User: The target is a DUF5659 domain-containing protein from the Parcubacteria group: MAVPTKIKLKDFFKAVQLIAVEKGITANPYKGSRGSAVCFRFFKKNEETPFYLFCYDEDLHSRVIYSDDLKKACKGLGINKKEFEGFVKKMR
The starting nanobody is: EVQLVESGGGLVQAGESLRLSCAASGSIFEDLIYGWYRQPPGKQREGVAAIWGTDTMTYAESVKGRFAISKANAKNTVYLQMNSLRPEDTAVYYCKVIGLLPDYWGQGTQVTVSS

In silico complex, binder last:
Amino acid sequence: MAVPTKIKLKDFFKAVQLIAVEKGITANPYKGSRGSAVCFRFFKKNEETPFYLFCYDEDLHSRVIYSDDLKKACKGLGINKKEFEGFVKKMR
Amino acid sequence: EVQLVESGGGLVQAGESLRLSCAASGSIFEDLIYGWYRQPPGKQREGVAAIWGTDTMTYAESVKGRFAISKANAKNTVYLQMNSLRPEDTAVYYCKVIGLLPDYWGQGTQVTVSS
Repeated sequence: MAVPTKIKLKDFFKAVQLIAVEKGITANPYKGSRGSAVCFRFFKKNEETPFYLFCYDEDLHSRVIYSDDLKKACKGLGINKKEFEGFVKKMR
Repeated sequence: EVQLVESGGGLVQAGESLRLSCAASGSIFEDLIYGWYRQPPGKQREGVAAIWGTDTMTYAESVKGRFAISKANAKNTVYLQMNSLRPEDTAVYYCKVIGLLPDYWGQGTQVTVSS
């Protein structure tokens, strides 16, 4: 069963990119080729090939990111869920 | 659509300061998140600083304490104050809107720091 978080999709999209700035990671967003998917390619400094990629569905009724997709973002950013959530609170 | 124009780049000596400006078009300036990114020669673009709201910002570790991002909503302009510049800060600096898809970038302004 998909487990929603309290993080709005719009805040999640912004937070991934902002945390990447802080971590020295380039997080490039793009729309998936079909459906309502939004994807990120992650690049380390000085590297042209991405080391990580994940996608999530932006057309969710709840308008929040699911826990499993938050885990994917956290893995790419090298942080845990509490750190991600703390950053979102700082955004506000 | 949002258009971004960077200015203020140039050639300076190590230890000097520069202030970059990013003029944004459009009536939604106040609600957007802005970032400065840089592309050193032969390297990928990397994040430098970002600002949202009036006082909320984040910085890459390599520039903390030396660079300051700010914005003037009345002028639709984002600034990057760069102090204590080092040769490794040499790059094309880009302004970007964060939180929109597709990405909106400026054309870039060159900063060159000689030793």
Where does it sit?

Advisor: The nanobody covers a target helix bearing Lys14, Gln17, Leu18 and Val21, the strand around Pro29, and Phe87 and Met91 near the C-terminus. It uses all three CDRs and some framework. Numbering is sequential along each chain. The structures are models, so every effect on binding is a prediction, not a measurement.

User: What does p.Thr58Gly do?

Advisor: The binder's Thr58, in CDR2, rests against target Val21 and hydrogen-bonds to Glu22. The mutation is predicted to weaken binding greatly, and no reliable pose emerges. Glycine probably leaves Val21 uncovered and loosens the backbone.

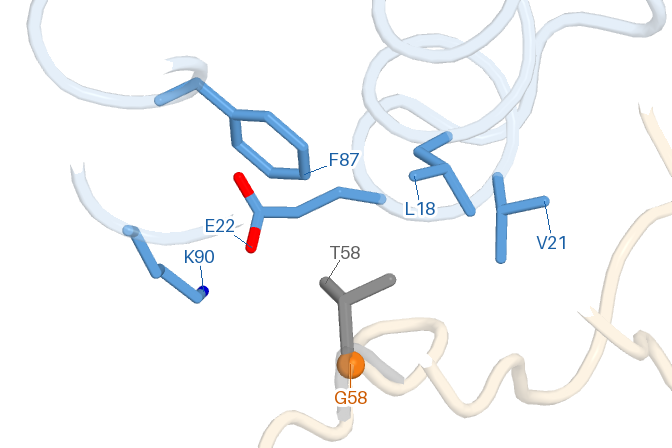
p.Thr58Gly laid onto the earlier pose near target Val21 and Glu22, with the old side chain gray, the new residue orange and the target blue. In every panel, a dashed line is a polar contact in that particular model; the description keeps to bonds found in a majority of the models.

User: What about p.Thr56Arg, p.Ile98Phe and p.Leu100Gly together?

Advisor: Thr56 in CDR2 grazes target Lys90 and Met91. In CDR3, Ile98 lies against target Gln17 and Leu100 brushes Phe13. The modelled interface improves, making this mutant the current lead.

Arg56 hydrogen-bonds to the backbone of target Arg92, Phe98 covers Leu18 as well as Gln17, and Gly100 stays peripheral. Framework Lys43 and Gly47 gain hydrogen bonds to target Asn46 and Ile25. Arginine's reach and phenylalanine's breadth may both help, but their effects cannot be separated.

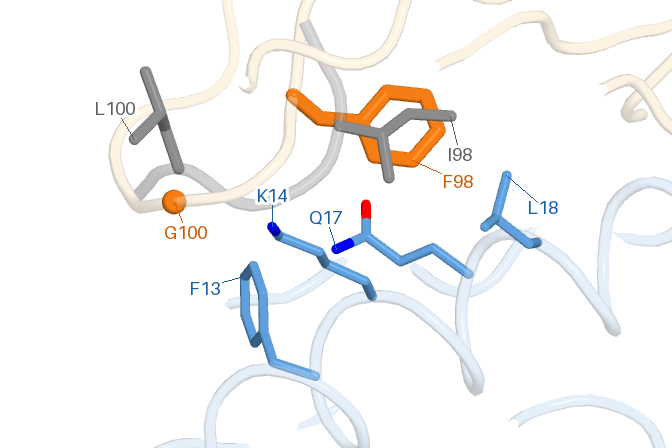
p.Ile98Phe and p.Leu100Gly beside target Phe13, Gln17 and Leu18.

User: And p.Leu101Ile on that lead?

Advisor: Leu101 in CDR3 nestles against target Phe13, Pro29, Tyr30 and Lys31. The mutant underperforms in silico. Ile101 makes no lasting contact, and the backbone bond from binder Gly47 to target Ile25 disappears. Branching nearer the backbone seems to suit this patch poorly.

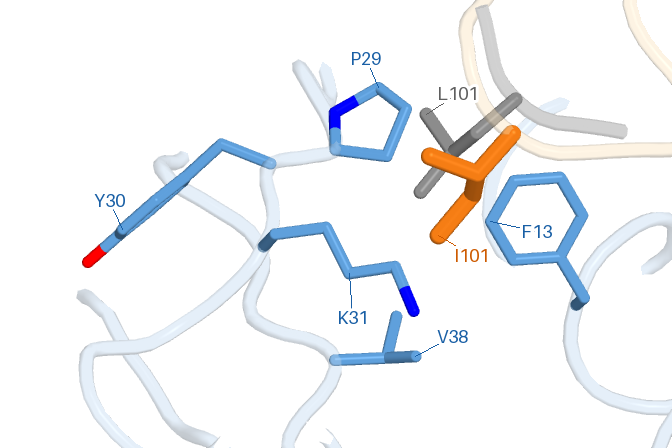
p.Leu101Ile with target Phe13, Pro29, Tyr30 and Lys31.

User: How does p.Tyr59Phe fare?

Advisor: Tyr59 in CDR2 only skims target Val21 and Glu22. Predicted binding is essentially unchanged, so the lead stays. Phe59 is equally marginal, suggesting that the hydroxyl contributes little, although binder Asp103 slips off target Pro29.

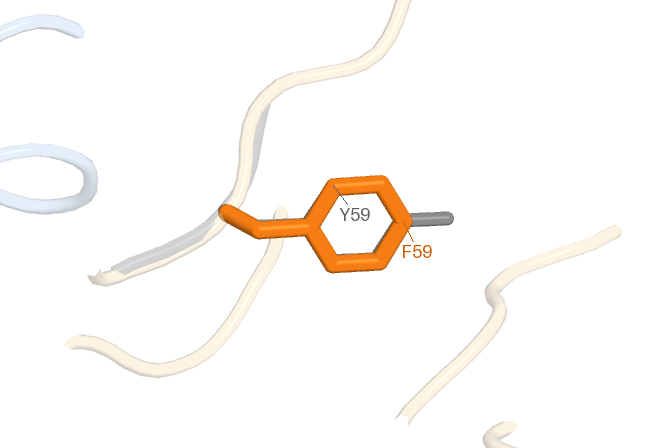
p.Tyr59Phe, with no target residue close enough to draw.

User: What happens with p.Asp103Asn?

Advisor: Asp103 in CDR3 leans on target Pro29. Expected affinity stays about level, and the mutation is not kept. Asn103 retains that contact and adds a hydrogen bond to target Gln17, which may merely replace one with water.

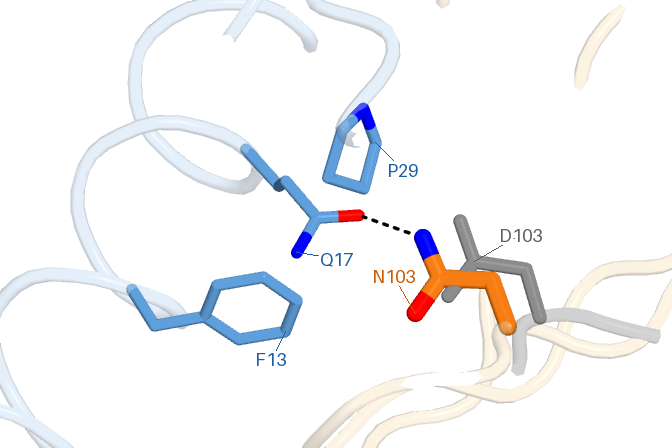
p.Asp103Asn near target Phe13, Gln17 and Pro29.

User: And p.Trp52Ser?

Advisor: Trp52 in CDR2 lies across target Leu18 and Met91 and hydrogen-bonds to the Met91 backbone. The mutation is expected to reduce affinity sharply, and the model finds no convincing pose. Serine is probably far too small to cover that hydrophobic surface or reach the backbone.

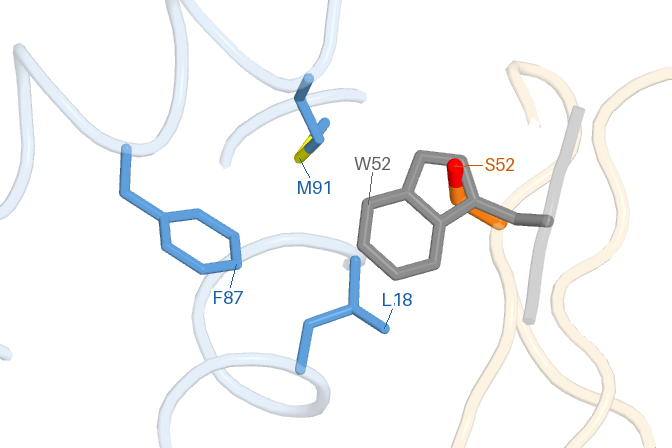
p.Trp52Ser beside target Leu18, Phe87 and Met91.

User: What about combining p.Asp31Gln, p.Thr58Val and p.Phe98Glu?

Advisor: Asp31 in CDR1 grazes target Lys14, Thr58 meets Val21 and Glu22, and Phe98 covers Gln17 and Leu18. The modelled interface deteriorates severely, leaving no trustworthy pose. Putting a carboxylate against hydrophobic Leu18 is a plausible cause, but this mutant alone cannot assign blame.

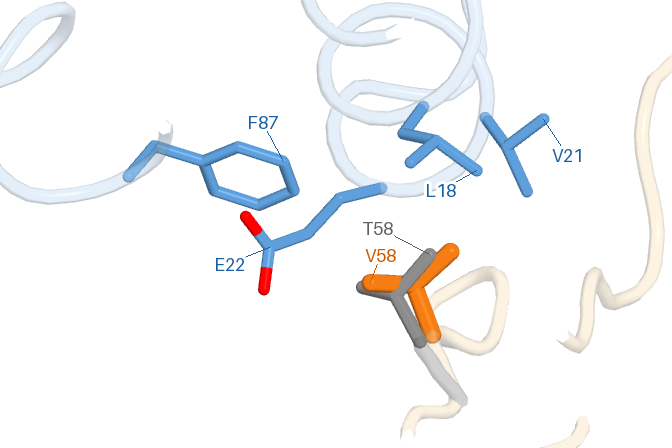
p.Thr58Val among target Leu18, Val21, Glu22 and Phe87.

User: What does p.Thr58Val do alone?

Advisor: It removes the hydroxyl that bonds to target Glu22 from a side chain resting on Val21. The mutant outperforms in silico and becomes the current lead. Val58 keeps Val21 and also engages target Phe87, so a methyl apparently suits this greasy spot better than a hydroxyl. The triple mutant's trouble therefore likely came from its other mutations.

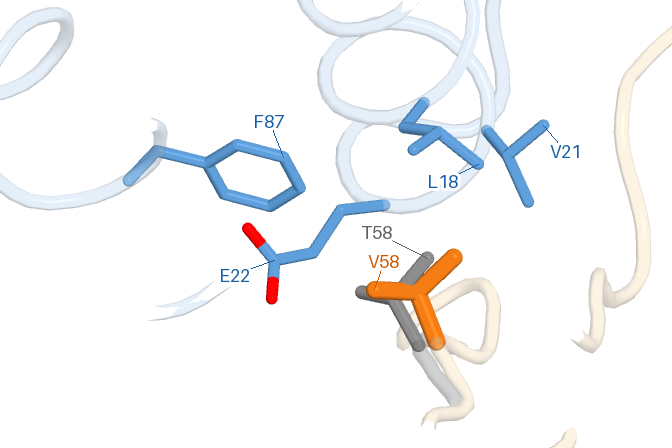
p.Thr58Val with target Val21, Glu22 and Phe87.

User: How about p.Ile33Thr, p.Gly99Arg and p.Asp103Asn?

Advisor: Ile33 in CDR1 presses on target Lys14 and Leu18. Gly99 in CDR3 skims Phe13 and Lys14, while Asp103 now only brushes Phe13, Gln17 and Pro29. The combination is predicted to weaken binding and is dropped.

Thr33 holds only Leu18, Arg99 stays marginal, and Asn103 hydrogen-bonds to the Pro29 backbone, with smaller shifts elsewhere. Since Asn103 was neutral earlier, lost hydrophobic surface at 33 or a positive charge near the target's lysines seems the likelier cause.

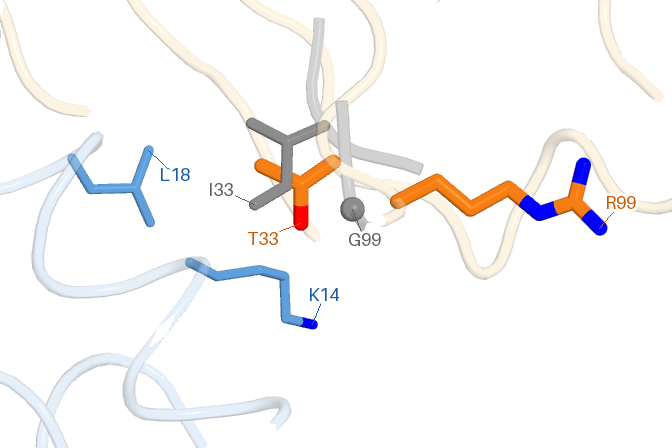
p.Ile33Thr and p.Gly99Arg near target Lys14 and Leu18.

User: And p.Phe98Val?

Advisor: Phe98 sits against target Gln17 and Leu18. The mutant underperforms in silico. Val98 touches the same residues, though presumably over less area, and binder Leu101 loses target Val38. A new bond from binder Arg56 to the target's Lys90 backbone apparently does not compensate.

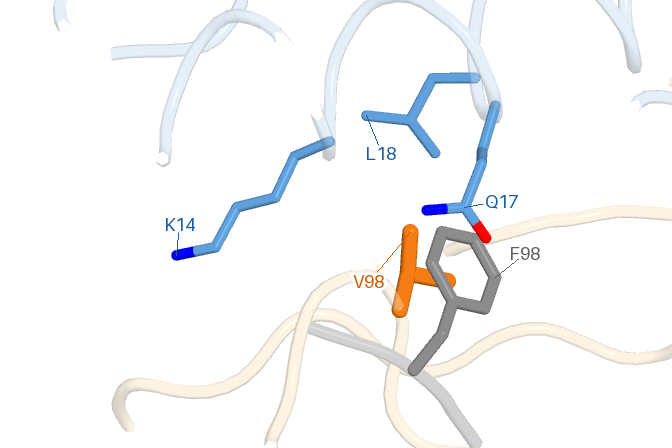
p.Phe98Val beside target Lys14, Gln17 and Leu18.

User: What does p.Leu101Ile do with Val58 in place?

Advisor: Here Leu101 contacts target Phe13, Pro29, Tyr30, Lys31 and Val38. The mutation is again expected to reduce affinity. Ile101 keeps only Phe13 and Val38, reinforcing the inference that shape matters here as well as hydrophobicity.

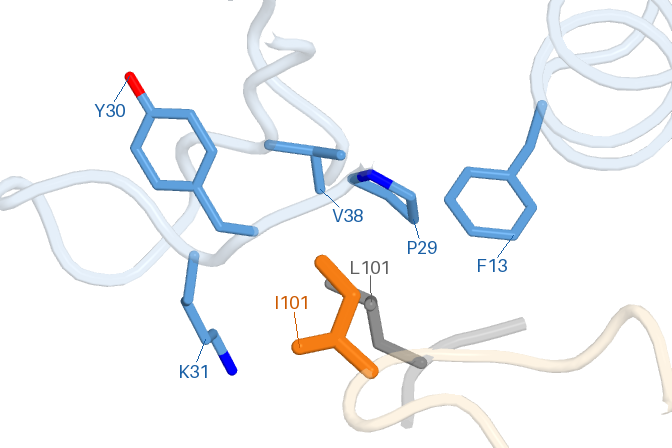
p.Leu101Ile with target Phe13, Pro29, Tyr30, Lys31 and Val38.

User: What about p.Phe98Leu, p.Gly100Val and p.Asp103Ser?

Advisor: Phe98 covers target Gln17 and Leu18, while Gly100 and Asp103 make glancing contacts around Phe13. Predicted binding holds roughly steady, and the lead stays. Leu98 retains only Gln17, Val100 and Ser103 remain peripheral, and binder Lys96 loses its hydrogen bond to Gln17. Leucine may be an adequate substitute at 98, or the mutations may offset one another.

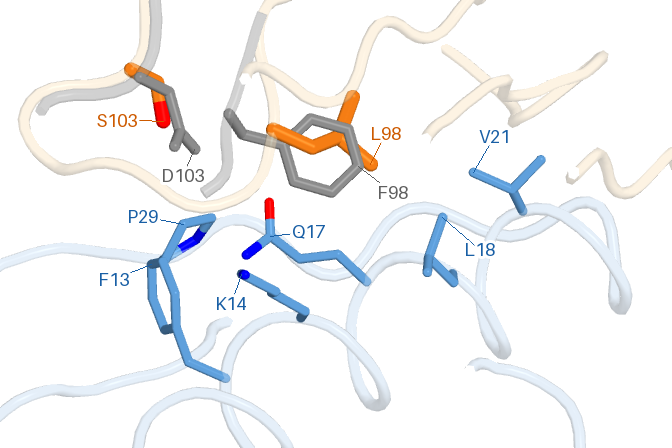
p.Phe98Leu and p.Asp103Ser near target Gln17, Leu18 and Pro29.

User: And p.Asp31Gly?

Advisor: Asp31 has only a faint contact with target Lys14. The modelled interface is about as good as before, so the mutation is not carried forward. Gly31 hydrogen-bonds to Lys14 through its backbone, suggesting that the acidic side chain is dispensable.

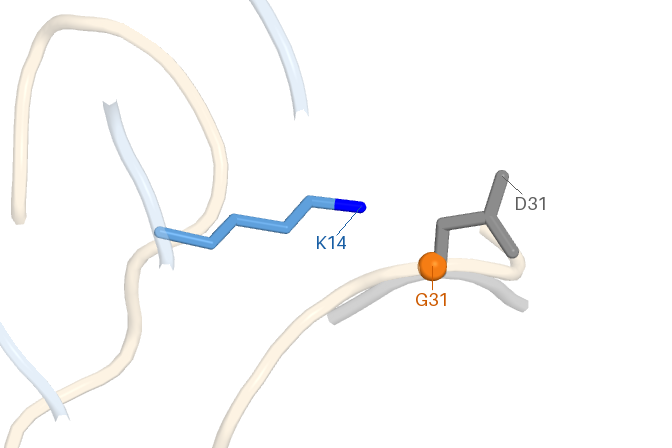
p.Asp31Gly beside target Lys14.

User: How does p.Asp103Trp fare?

Advisor: Asp103 brushes target Phe13, Gln17 and Pro29. The mutation is expected to enhance affinity, and this mutant becomes the current lead.

Trp103 settles against target Phe13, Pro29 and Tyr30, and binder Phe98 gains target Lys14. Binder Leu101 gives up Pro29 and Tyr30, and Gln44 loses target Glu47. The broad indole probably covers this nonpolar patch as small polar side chains cannot.

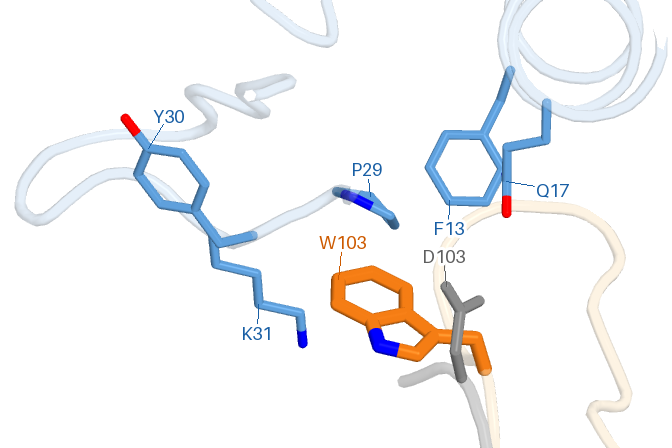
p.Asp103Trp with target Phe13, Pro29 and Tyr30.

User: What about p.Thr54Asn?

Advisor: Thr54 in CDR2 has no persistent contact with the target. The mutation is predicted to weaken binding. Asn54 makes no lasting contact either, so the contacts do not explain the result.

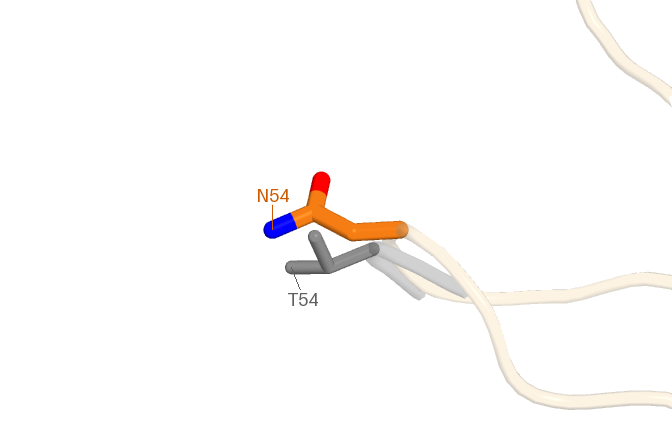
p.Thr54Asn, with no target residue near enough to draw.

User: And p.Lys96Ser, p.Gly99Tyr and p.Leu101Phe together?

Advisor: In CDR3, Lys96 hydrogen-bonds to target Gln17, Gly99 skims Lys10, Phe13 and Lys14, and Leu101 now lies against Val38 and Glu58. The modelled interface deteriorates markedly.

Ser96 loses contact and Tyr99 remains marginal. Phe101 spreads over target Phe13, Pro29, Tyr30, Lys31 and Val38, while binder Trp103 trades Tyr30 for Gln17. The lost bond, the loss of glycine's flexibility or competition between rings could each contribute.

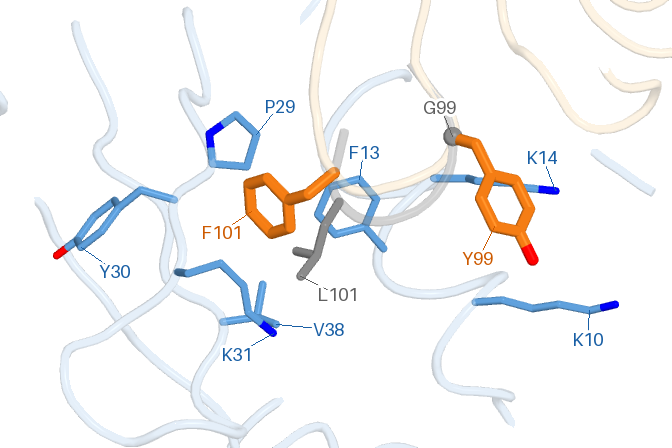
p.Leu101Phe and p.Gly99Tyr near target Lys10, Phe13 and Tyr30, with the old binder laid onto the new pose.

User: What does p.Trp103His do?

Advisor: Trp103 covers target Phe13, Pro29 and Tyr30. The mutant underperforms in silico. His103 holds only Pro29, and binder Phe98 loses target Lys14. Binder Leu101 returns to Pro29 and Tyr30, and Asp31 forms a salt bridge with Lys14, but these apparently cannot make up for a smaller, more polar ring.

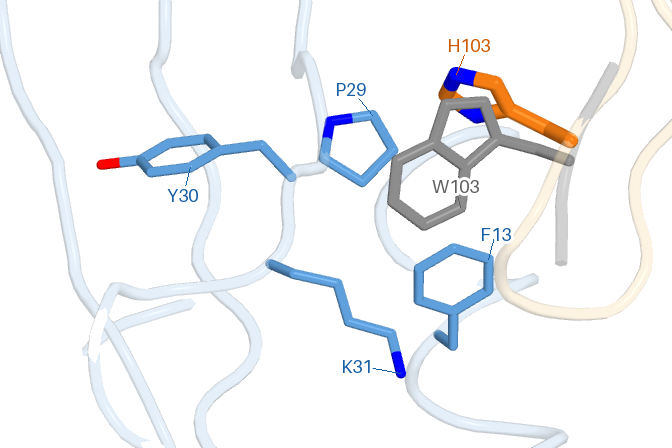
p.Trp103His beside target Phe13, Pro29 and Tyr30.

User: Which design is best overall?

Advisor: The lead carrying p.Thr56Arg, p.Thr58Val, p.Ile98Phe, p.Leu100Gly and p.Asp103Trp has a confidently modelled interface and is predicted to bind far better than the start. Its sequence is: EVQLVESGGGLVQAGESLRLSCAASGSIFEDLIYGWYRQPPGKQREGVAAIWGTDRMVYAESVKGRFAISKANAKNTVYLQMNSLRPEDTAVYYCKVFGGLPWYWGQGTQVTVSS

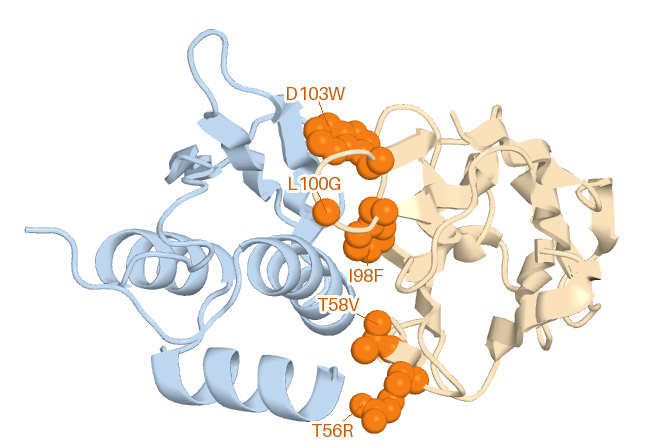
The final complex, with the target pale blue, the binder pale orange and side chains that differ from the start as orange spheres.

User: What does this target want from a binder?

Advisor: The predictions favor well-fitted nonpolar side chains on two patches. Around target Leu18, Val21, Phe87 and Met91, they favor tryptophan at binder position 52 and valine at 58. Around target Phe13, Pro29, Tyr30 and Val38, they favor tryptophan at 103, with leucine at 101. Binder Ile33 and a large hydrophobe such as Phe98 cover the target's Lys14 helix.

Polar contacts complete the modelled interface: binder Arg56 bonds to the target's C-terminal backbone, Lys96 to Gln17, and framework Lys43, Arg45 and Glu46 to Asn46, Thr26 and Lys45. None of these is tested alone. Binder positions 31, 59 and probably 100 look tolerant.

The predictions argue against serine at 52, glycine at 58, valine at 98, isoleucine at 101, histidine in place of Trp103 and asparagine at 54. Glutamate at 98 and bulk at 99 are also suspect, though seen only in combinations. An extra hydrogen bond alone does not reliably raise predicted affinity, whereas better coverage of the nonpolar surface tends to.